Scientist: The target is bacterial TsaE, a protein involved in making the tRNA modification threonylcarbamoyladenosine. The site spans several of its strands, with neighboring loops and a helix.

The target sequence is: MNSKKLISNGPKETEEMGEKLSNFILQLKEPGPCLIFLQGELGTGKTTLTRGFVKGFGFKEMVKSPTYTIVELYSSPSIEIHHFDFYQISHIKELSNIGIEEYLNKKDSISIIEWPEKFMDFLPSPDVHIILNHSTKKDEERLLEVFSKINLNLG

The starting minibinder, 81 residues long, is: EYEEELYTFDDDVTVEVTRYDDPGSDKVNFFVVPELNNADDPDDPKNKGLIPFQIKKDDPDLEEKKKERVYKAYLKFKAEQ

Co-folded model of the target and the binder:
């Protein structure tokens, strides 16, 4: 297990960490499906991290959490990014109804899931699991605990 | 902070369990991975496999439930080989 603690001093640094993660994923030899879990309370920077990640693949769209739409897609000829937010999902059947398995198993795709906690037993193993927390020291500071079997160089 | 344990099963298969007591949650996070088969190549598919789970910090059966989930993770890793 590669476990790393990162400290972000504000939204710009959190976004930069997301971009670094995207650069690392781009260097992997096999473009199989990749699964990323983002765990943390409201305001800890999950969507900000996702924005940096999506930007790192060259997408120009404004990134916001799909809290009510469940999923937002970013597609290019070489890659498809699936941005999920499970915050409003109450029942596992809602994931089945959107065909979650098809998204997660799609070749040349990356799935980033905000609020995975209630459904982790149903979901495949993530390649990267990030826990974001507020810091007790500074209001804009965030703690990112990165868990991955893949050796990531994020900071 | 992180706490790490190794579980070795009767067939000499070992898994690594990482415990993280998330200060922002009422739950303990656990991450189960198979031992690395190729630590020199982090992109090796044999290095993939991370099973997360949570148990409430105040669960009176936390250690028992942890062991059950680690065993389930071991079985999953074994079936994928």
């Amino acid at each position: 297990m590669n476990s790393k603690k990162l400290i972000s001093n504000g939204p710009k640094e959190t976004e930069e960490m997301g971009e670094k993660l995207s650069n690392f994923i781009l260097q992997l030899k096999e473009p199989g499906p990749c699964l990323i879990f983002l765990q943390g309370e409201l305001g800890t920077g999950k969507t900000t991290l996702t924005r940096g990640f999506v930007k790192g693949f060259g997408f120009k769209e404004m990134v916001k959490s799909p809290t009510y739409t469940i999923v937002e897609l970013y597609s290019s000829p070489s890659i498809e990014i699936h941005h999920f937010d499970f915050y409003q999902i109450s029942h596992i059947k809602e994931l089945s109804n959107i065909g979650i398995e098809e998204y997660l198993n799609k070749k040349d795709s990356i799935s980033i899931i905000e609020w995975p906690e209630k459904f982790m037993d149903f979901l495949p193993s993530p390649d990267v699991h990030i826990i974001l927390n507020h810091s007790t020291k500074k209001d804009e500071e965030r703690l990112l605990e990165v868990f991955s079997k893949i050796n990531l160089n994020l900071g | 902070e992180y706490e790490e344990e190794l579980y070795t099963f009767d067939d000499d298969v070992t898994v690594e369990v990482t415990r993280y007591d998330d200060p922002g949650s009422d739950k303990v996070n656990f991450f189960v991975v198979p031992e690395l088969n190729n630590a020199d190549d982090p992109d090796d598919p044999k290095n993939k496999g991370l099973i997360p789970f949570q148990i409430k910090k105040d669960d009176p059966d936390l250690e028992e439930k942890k062991k059950e989930r680690v065993y389930k993770a071991y079985l999953k890793f074994k079936a994928e080989q």

How do they fit together?

Colleague: All structures and binding changes here are computed predictions, not laboratory measurements. The binder's second, third and fourth strands lie against a patch that includes target F37, H129, I131 and F147, with polar contacts around it. Each variant is compared with the parent sequence, meaning the best design so far.

Scientist: What does D22H do, in a binder loop?

Colleague: It is predicted to bind far worse. Binder D22 hydrogen-bonds to target N133, whereas the histidine variant has no reliable placement on the target. A bulky, rigid ring may fit poorly beside that asparagine.

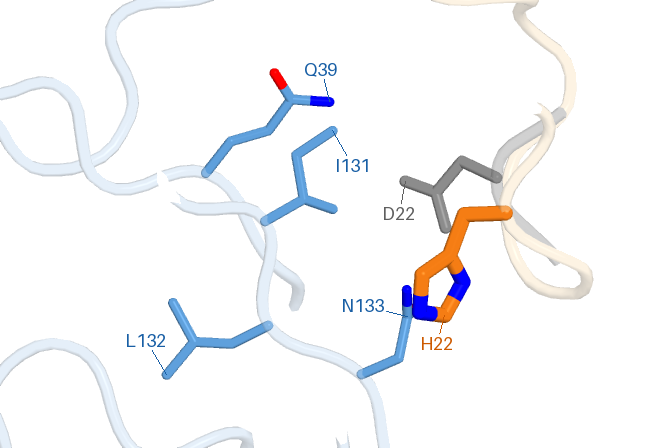
D22H overlaid on the parent sequence's pose, with the old side chain gray, the new one orange, and target Q39, I131, L132 and N133 blue. In every panel, a dashed line is a polar contact in that particular model; a bond that most other predictions lack is treated as absent in the text.

Scientist: And G49R, in the binder's fourth strand?

Colleague: That is predicted to weaken binding greatly. The glycine only grazes target K149, and with arginine the bound arrangement becomes uncertain. A long, positive side chain could crowd the interface or repel that lysine.

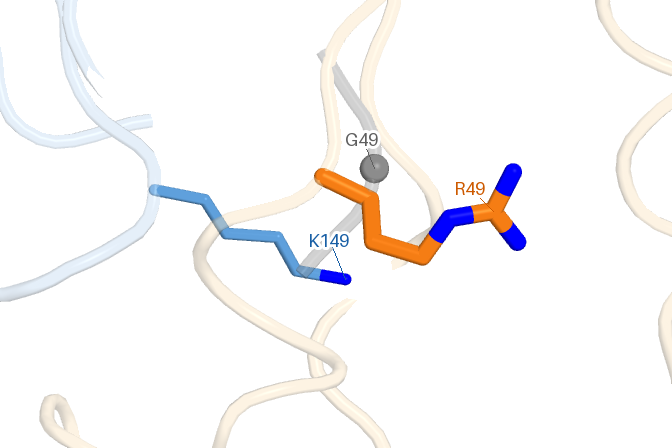
G49R overlaid on the parent sequence's pose, beside target K149.

Scientist: What about N29Y, in the third strand?

Colleague: This variant is predicted to bind much worse. Binder N29 hydrogen-bonds to target Q39 and rests against I131. The tyrosine variant cannot be placed with confidence, perhaps because the ring is too large for a spot that suits a small amide.

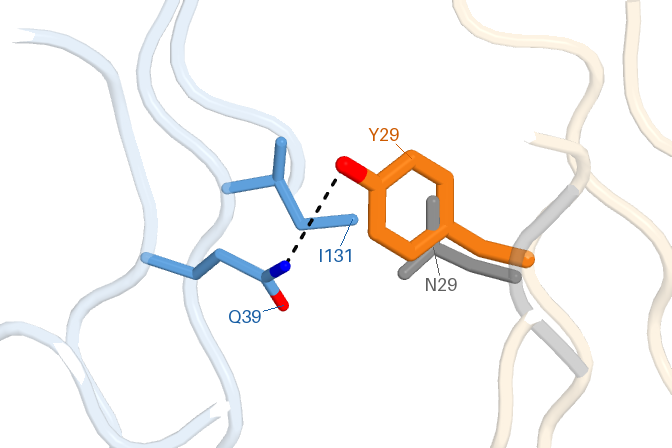
N29Y with target Q39 and I131.

Scientist: How does Y20R fare, in the second strand?

Colleague: It is predicted to weaken binding sharply. Binder Y20 lies against target I131, E145 and F147 and hydrogen-bonds to E145. Arginine could in principle pair with that glutamate, but no dependable complex emerges. Losing the ring's packing is a plausible cause.

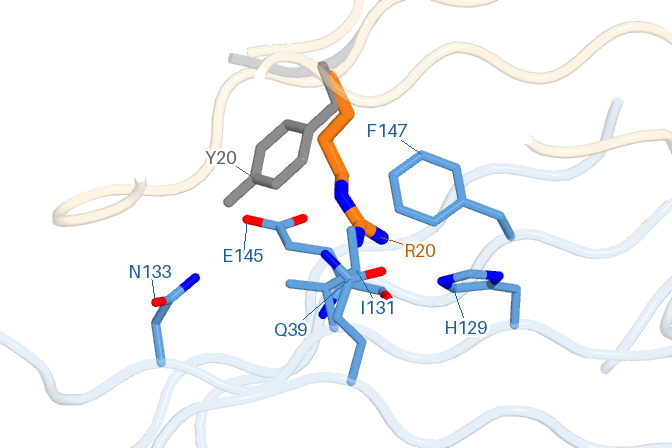
Y20R overlaid on the parent sequence's pose, near target I131, N133, E145 and F147.

Scientist: What happens with P34V, in the third strand?

Colleague: It is predicted to bind better, so V34 joins the parent sequence. Neither residue keeps a steady contact with the target, so direct contacts don't explain the gain. Valine generally suits strands better than proline does, and may let the binder settle differently. Binder K46 gains a salt bridge with target E30, binder K48 meets target K149, and binder K76 hydrogen-bonds to the backbone of target L123. Meanwhile, binder E16 and G24 lose their hydrogen bonds to the target, and binder V33 leaves target M1.

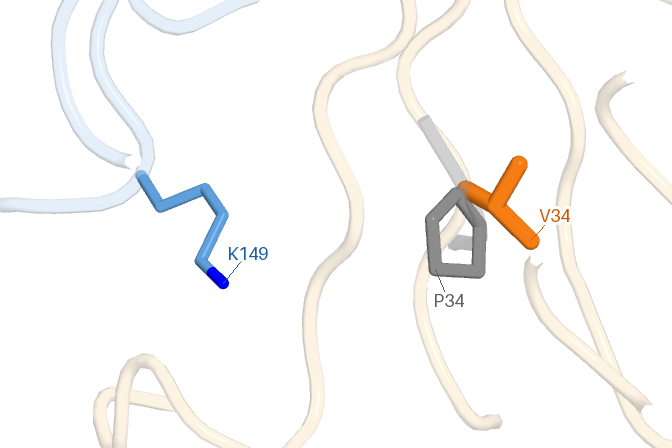
P34V with target K149.

Scientist: And E16I, in the second strand?

Colleague: That variant is predicted to bind worse. Binder E16 now only brushes target M1, and isoleucine makes no lasting contact. So small a difference leaves the result unexplained.

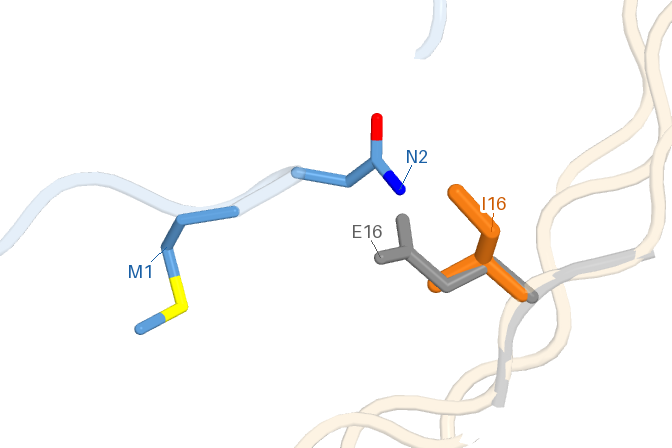
E16I with target M1 and N2.

Scientist: What does T18V do, along the same strand?

Colleague: The substitution is predicted to weaken binding. Threonine sits against target M1, while valine merely skims target F147, although binder V33 regains M1. The two side chains are similar in size, so the hydroxyl may matter.

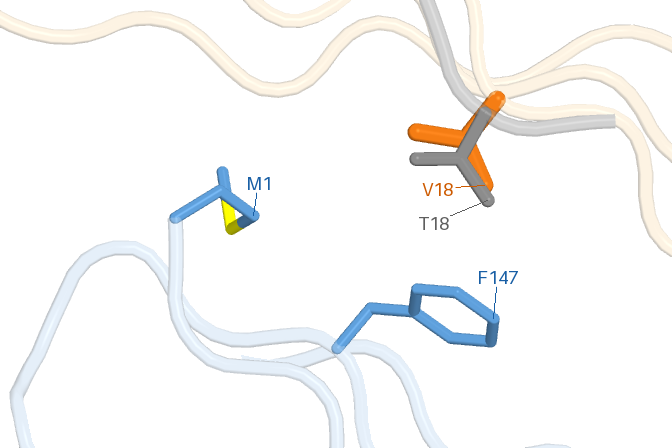
T18V with target M1 and F147.

Scientist: How about Y20K?

Colleague: It is predicted to bind far worse. Lysine keeps the contact with target E145 and forms a salt bridge to it, but gives up the tyrosine's packing on target I131 and F147. Binder T18 picks up F147, and binder K76 shifts its hydrogen bond from target L123 to S125. Together with Y20R, this suggests that a favorable charge cannot replace a ring covering nonpolar surface.

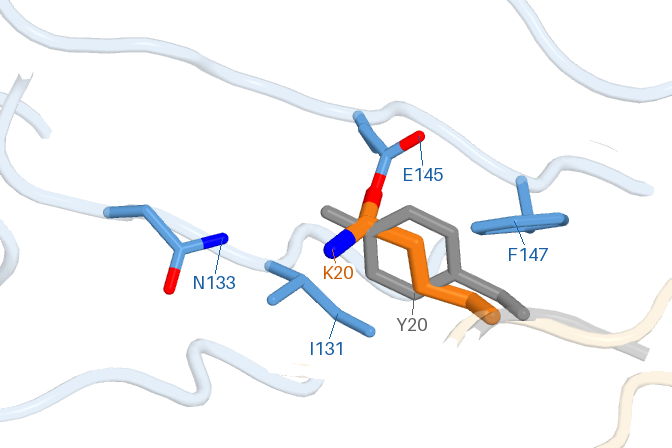
Y20K with target I131, N133, E145 and F147.

Scientist: And L50Y, in the fourth strand?

Colleague: Binding is predicted to weaken greatly. Binder L50 nestles against target F147, S148 and K149, and the tyrosine variant has no trustworthy bound position. There may be too little room for a larger ring with a polar tip.

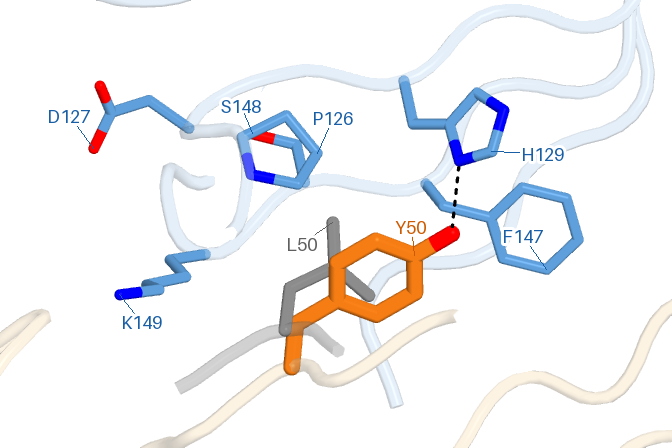
L50Y among target P126, H129, F147, S148 and K149.

Scientist: What comes of F31L, in the third strand?

Colleague: It is predicted to bind worse. Phenylalanine spans target H129, I131 and F147, while leucine misses I131. Among other shifts, binder N29 also leaves I131, the salt bridge from binder K46 to target E30 disappears, and binder D22 nears the like-charged target E41. Leucine is hydrophobic but seems too small to cover this patch.

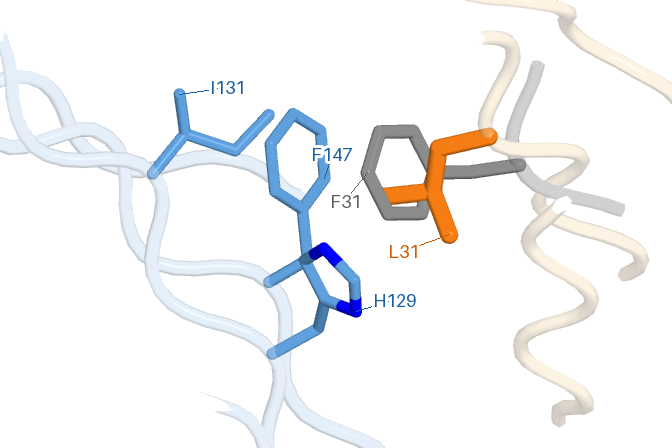
F31L with target H129, I131 and F147.

Scientist: What about I51Y, in the fourth strand?

Colleague: Predicted binding is about the same, and the parent sequence stays. Tyrosine leans on target S125, which isoleucine hardly reaches. Binder F31 and V33 gain target M1, and the backbone of binder L50 hydrogen-bonds to S125. However, L50 loses target S148 and the salt bridge to target E30 goes, so the changes may cancel.

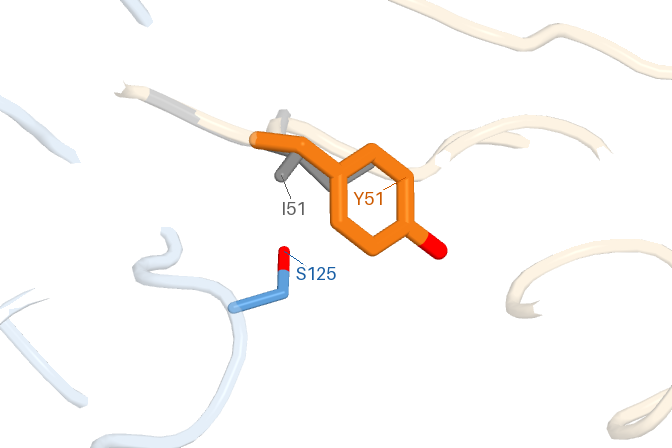
I51Y beside target S125.

Scientist: Back in the loop, what does D22Q do?

Colleague: It is predicted to strengthen binding, and the parent sequence now carries P34V+D22Q. With V34 present, the aspartate only grazes target I131 and N133. Glutamine hydrogen-bonds to target Q39 and N133 and lies against I131. Its extra length and flexible amide, which both donates and accepts hydrogen bonds, probably allow a fit that neither aspartate nor histidine offers. Elsewhere, binder V33 regains target M1, and binder K76 loses its bond to target L123.

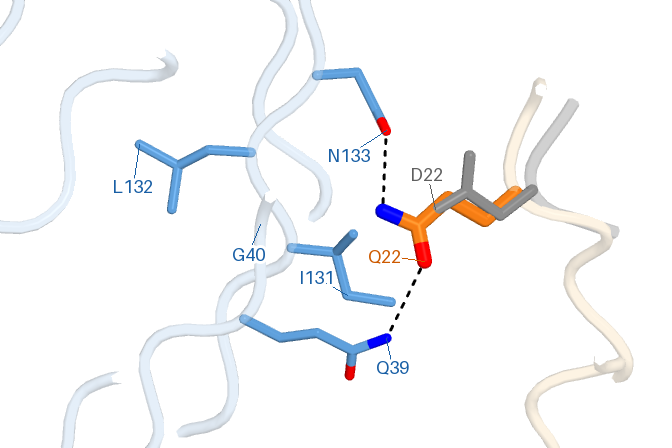
D22Q with target Q39, G40, I131, L132 and N133.

Scientist: And P52S, in the fourth strand?

Colleague: This variant is predicted to bind worse. Binder P52 fits against target F37, M120, P126 and H129. Serine keeps only H129, though it adds a hydrogen bond there. That bond apparently cannot repay the lost nonpolar packing. Unlike binder P34, this proline directly covers target surface.

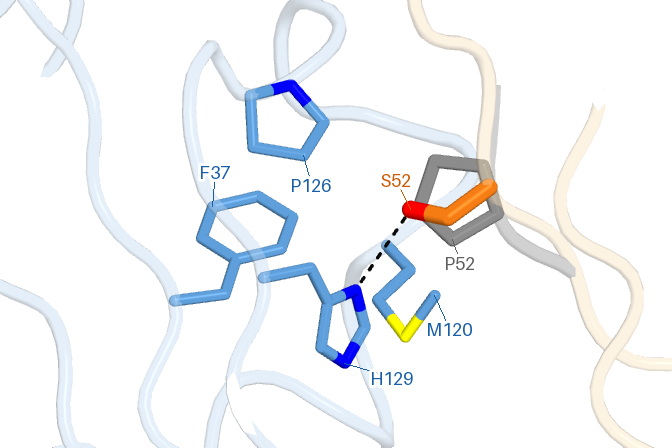
P52S with target F37, M120, P126 and H129.

Scientist: How does Y20W fare?

Colleague: It is predicted to weaken binding. In the current parent sequence, Y20 contacts target I131 and E145 and hydrogen-bonds to N133. Tryptophan touches I131 and N133 but loses E145 and the hydrogen bond, and binder Q22 loses its own bond to N133. Keeping a ring may explain why the cost is less than with lysine or arginine, but tyrosine's size and hydroxyl appear to fit better.

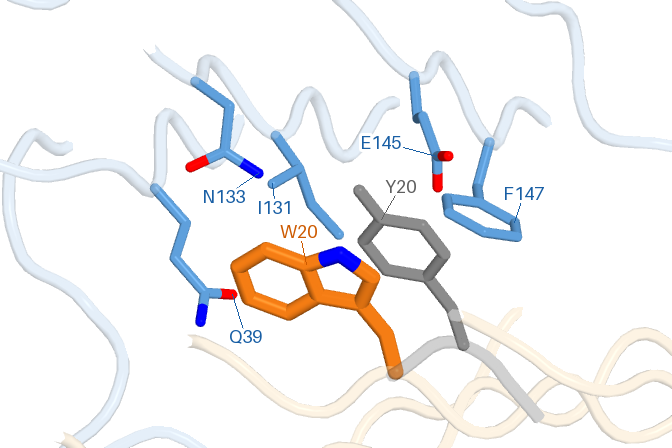
Y20W with target Q39, I131, N133, E145 and F147.

Scientist: What about D43L, in a binder loop?

Colleague: Binding is predicted to be essentially unchanged, so D43 stays. The aspartate's hydrogen bond to target N151 goes and leucine finds no steady partner, while binder E16 and V33 gain contacts with target N2. The lost bond may be minor, or offset by those gains.

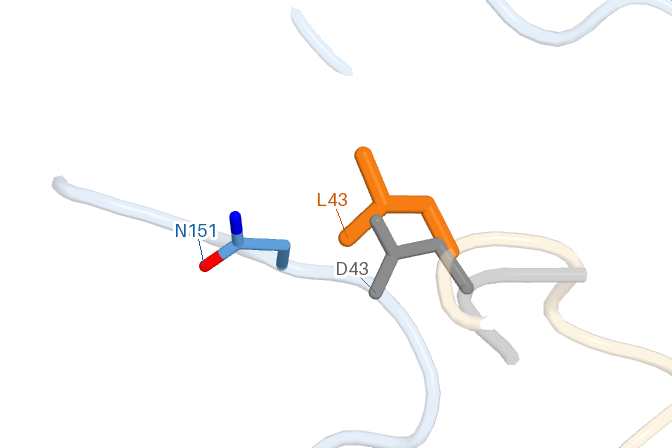
D43L beside target N151.

Scientist: And F31P?

Colleague: That variant is predicted to bind far worse. The ring covering target H129, I131 and F147 is gone, and no convincing complex remains. Proline also lacks the backbone hydrogen used in strand pairing, so it may distort the strand as well as remove packing.

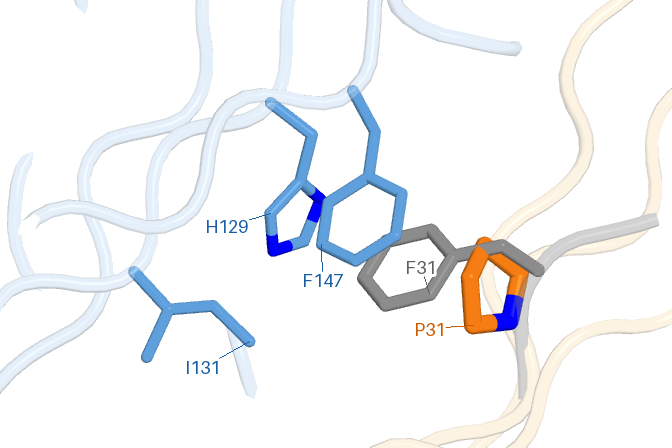
F31P overlaid on the parent sequence's pose, with target H129, I131 and F147.

Scientist: What does V33F do, in the third strand?

Colleague: It is predicted to bind better, and F33 enters the parent sequence. Valine touches target M1, whereas phenylalanine reaches target N2 and F147. Binder L50 also gains target P126. The larger ring probably helps by extending the aromatic packing around F147.

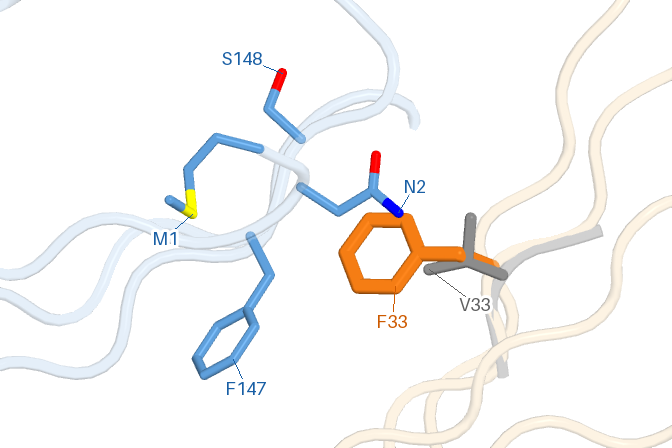
V33F with target M1, N2, F147 and S148.

Scientist: Which design comes out best overall?

Colleague: P34V+D22Q+V33F, which is predicted to bind far better than the start, with a confidently modelled interface.

Its sequence is: EYEEELYTFDDDVTVEVTRYDQPGSDKVNFFVFVELNNADDPDDPKNKGLIPFQIKKDDPDLEEKKKERVYKAYLKFKAEQ

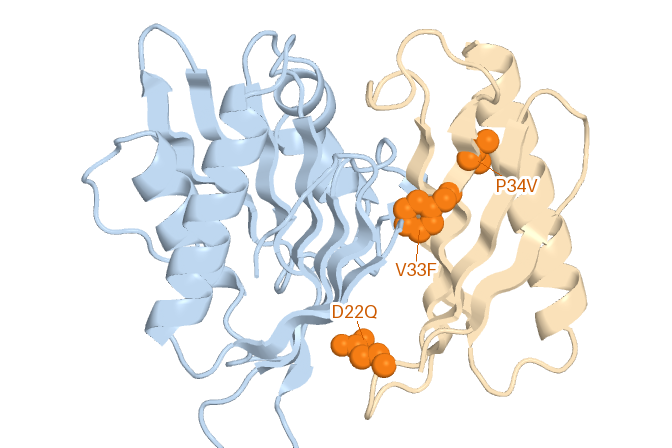
The final complex, with the target pale blue, the binder pale orange, and the side chains of P34V+D22Q+V33F as orange spheres.

Scientist: So what does this target want from a binder?

Colleague: The predictions favor close-fitting cover of the target's strands. That means aromatic binder residues around target I131 and F147, with tyrosine at 20 and phenylalanine at 31 and 33. Beside them, binder L50 meets target P126, V128 and F147, and binder P52 fills the patch by target F37 and M120. At the polar edge, they favor the amides of binder Q22 and N29, which both hydrogen-bond to target Q39, with Q22 also reaching target N133. Valine is preferred to proline at binder position 34, possibly for the strand's sake.

Binder Y2 and Q54 add packing, and binder D41, K46 and R69 form salt bridges with target K29, E30 and D121 respectively, though no variant isolates their worth. Binder positions 43 and 51 each tolerate the one substitution tried.

On the binder, the predictions argue against a positive charge or tryptophan at 20, smaller side chains at 31, serine at 52, histidine at 22, added bulk at 29, 49 or 50, and nonpolar replacements at 16 and 18. Here, a new hydrogen bond or salt bridge is not expected to make up for lost packing at the center of the site.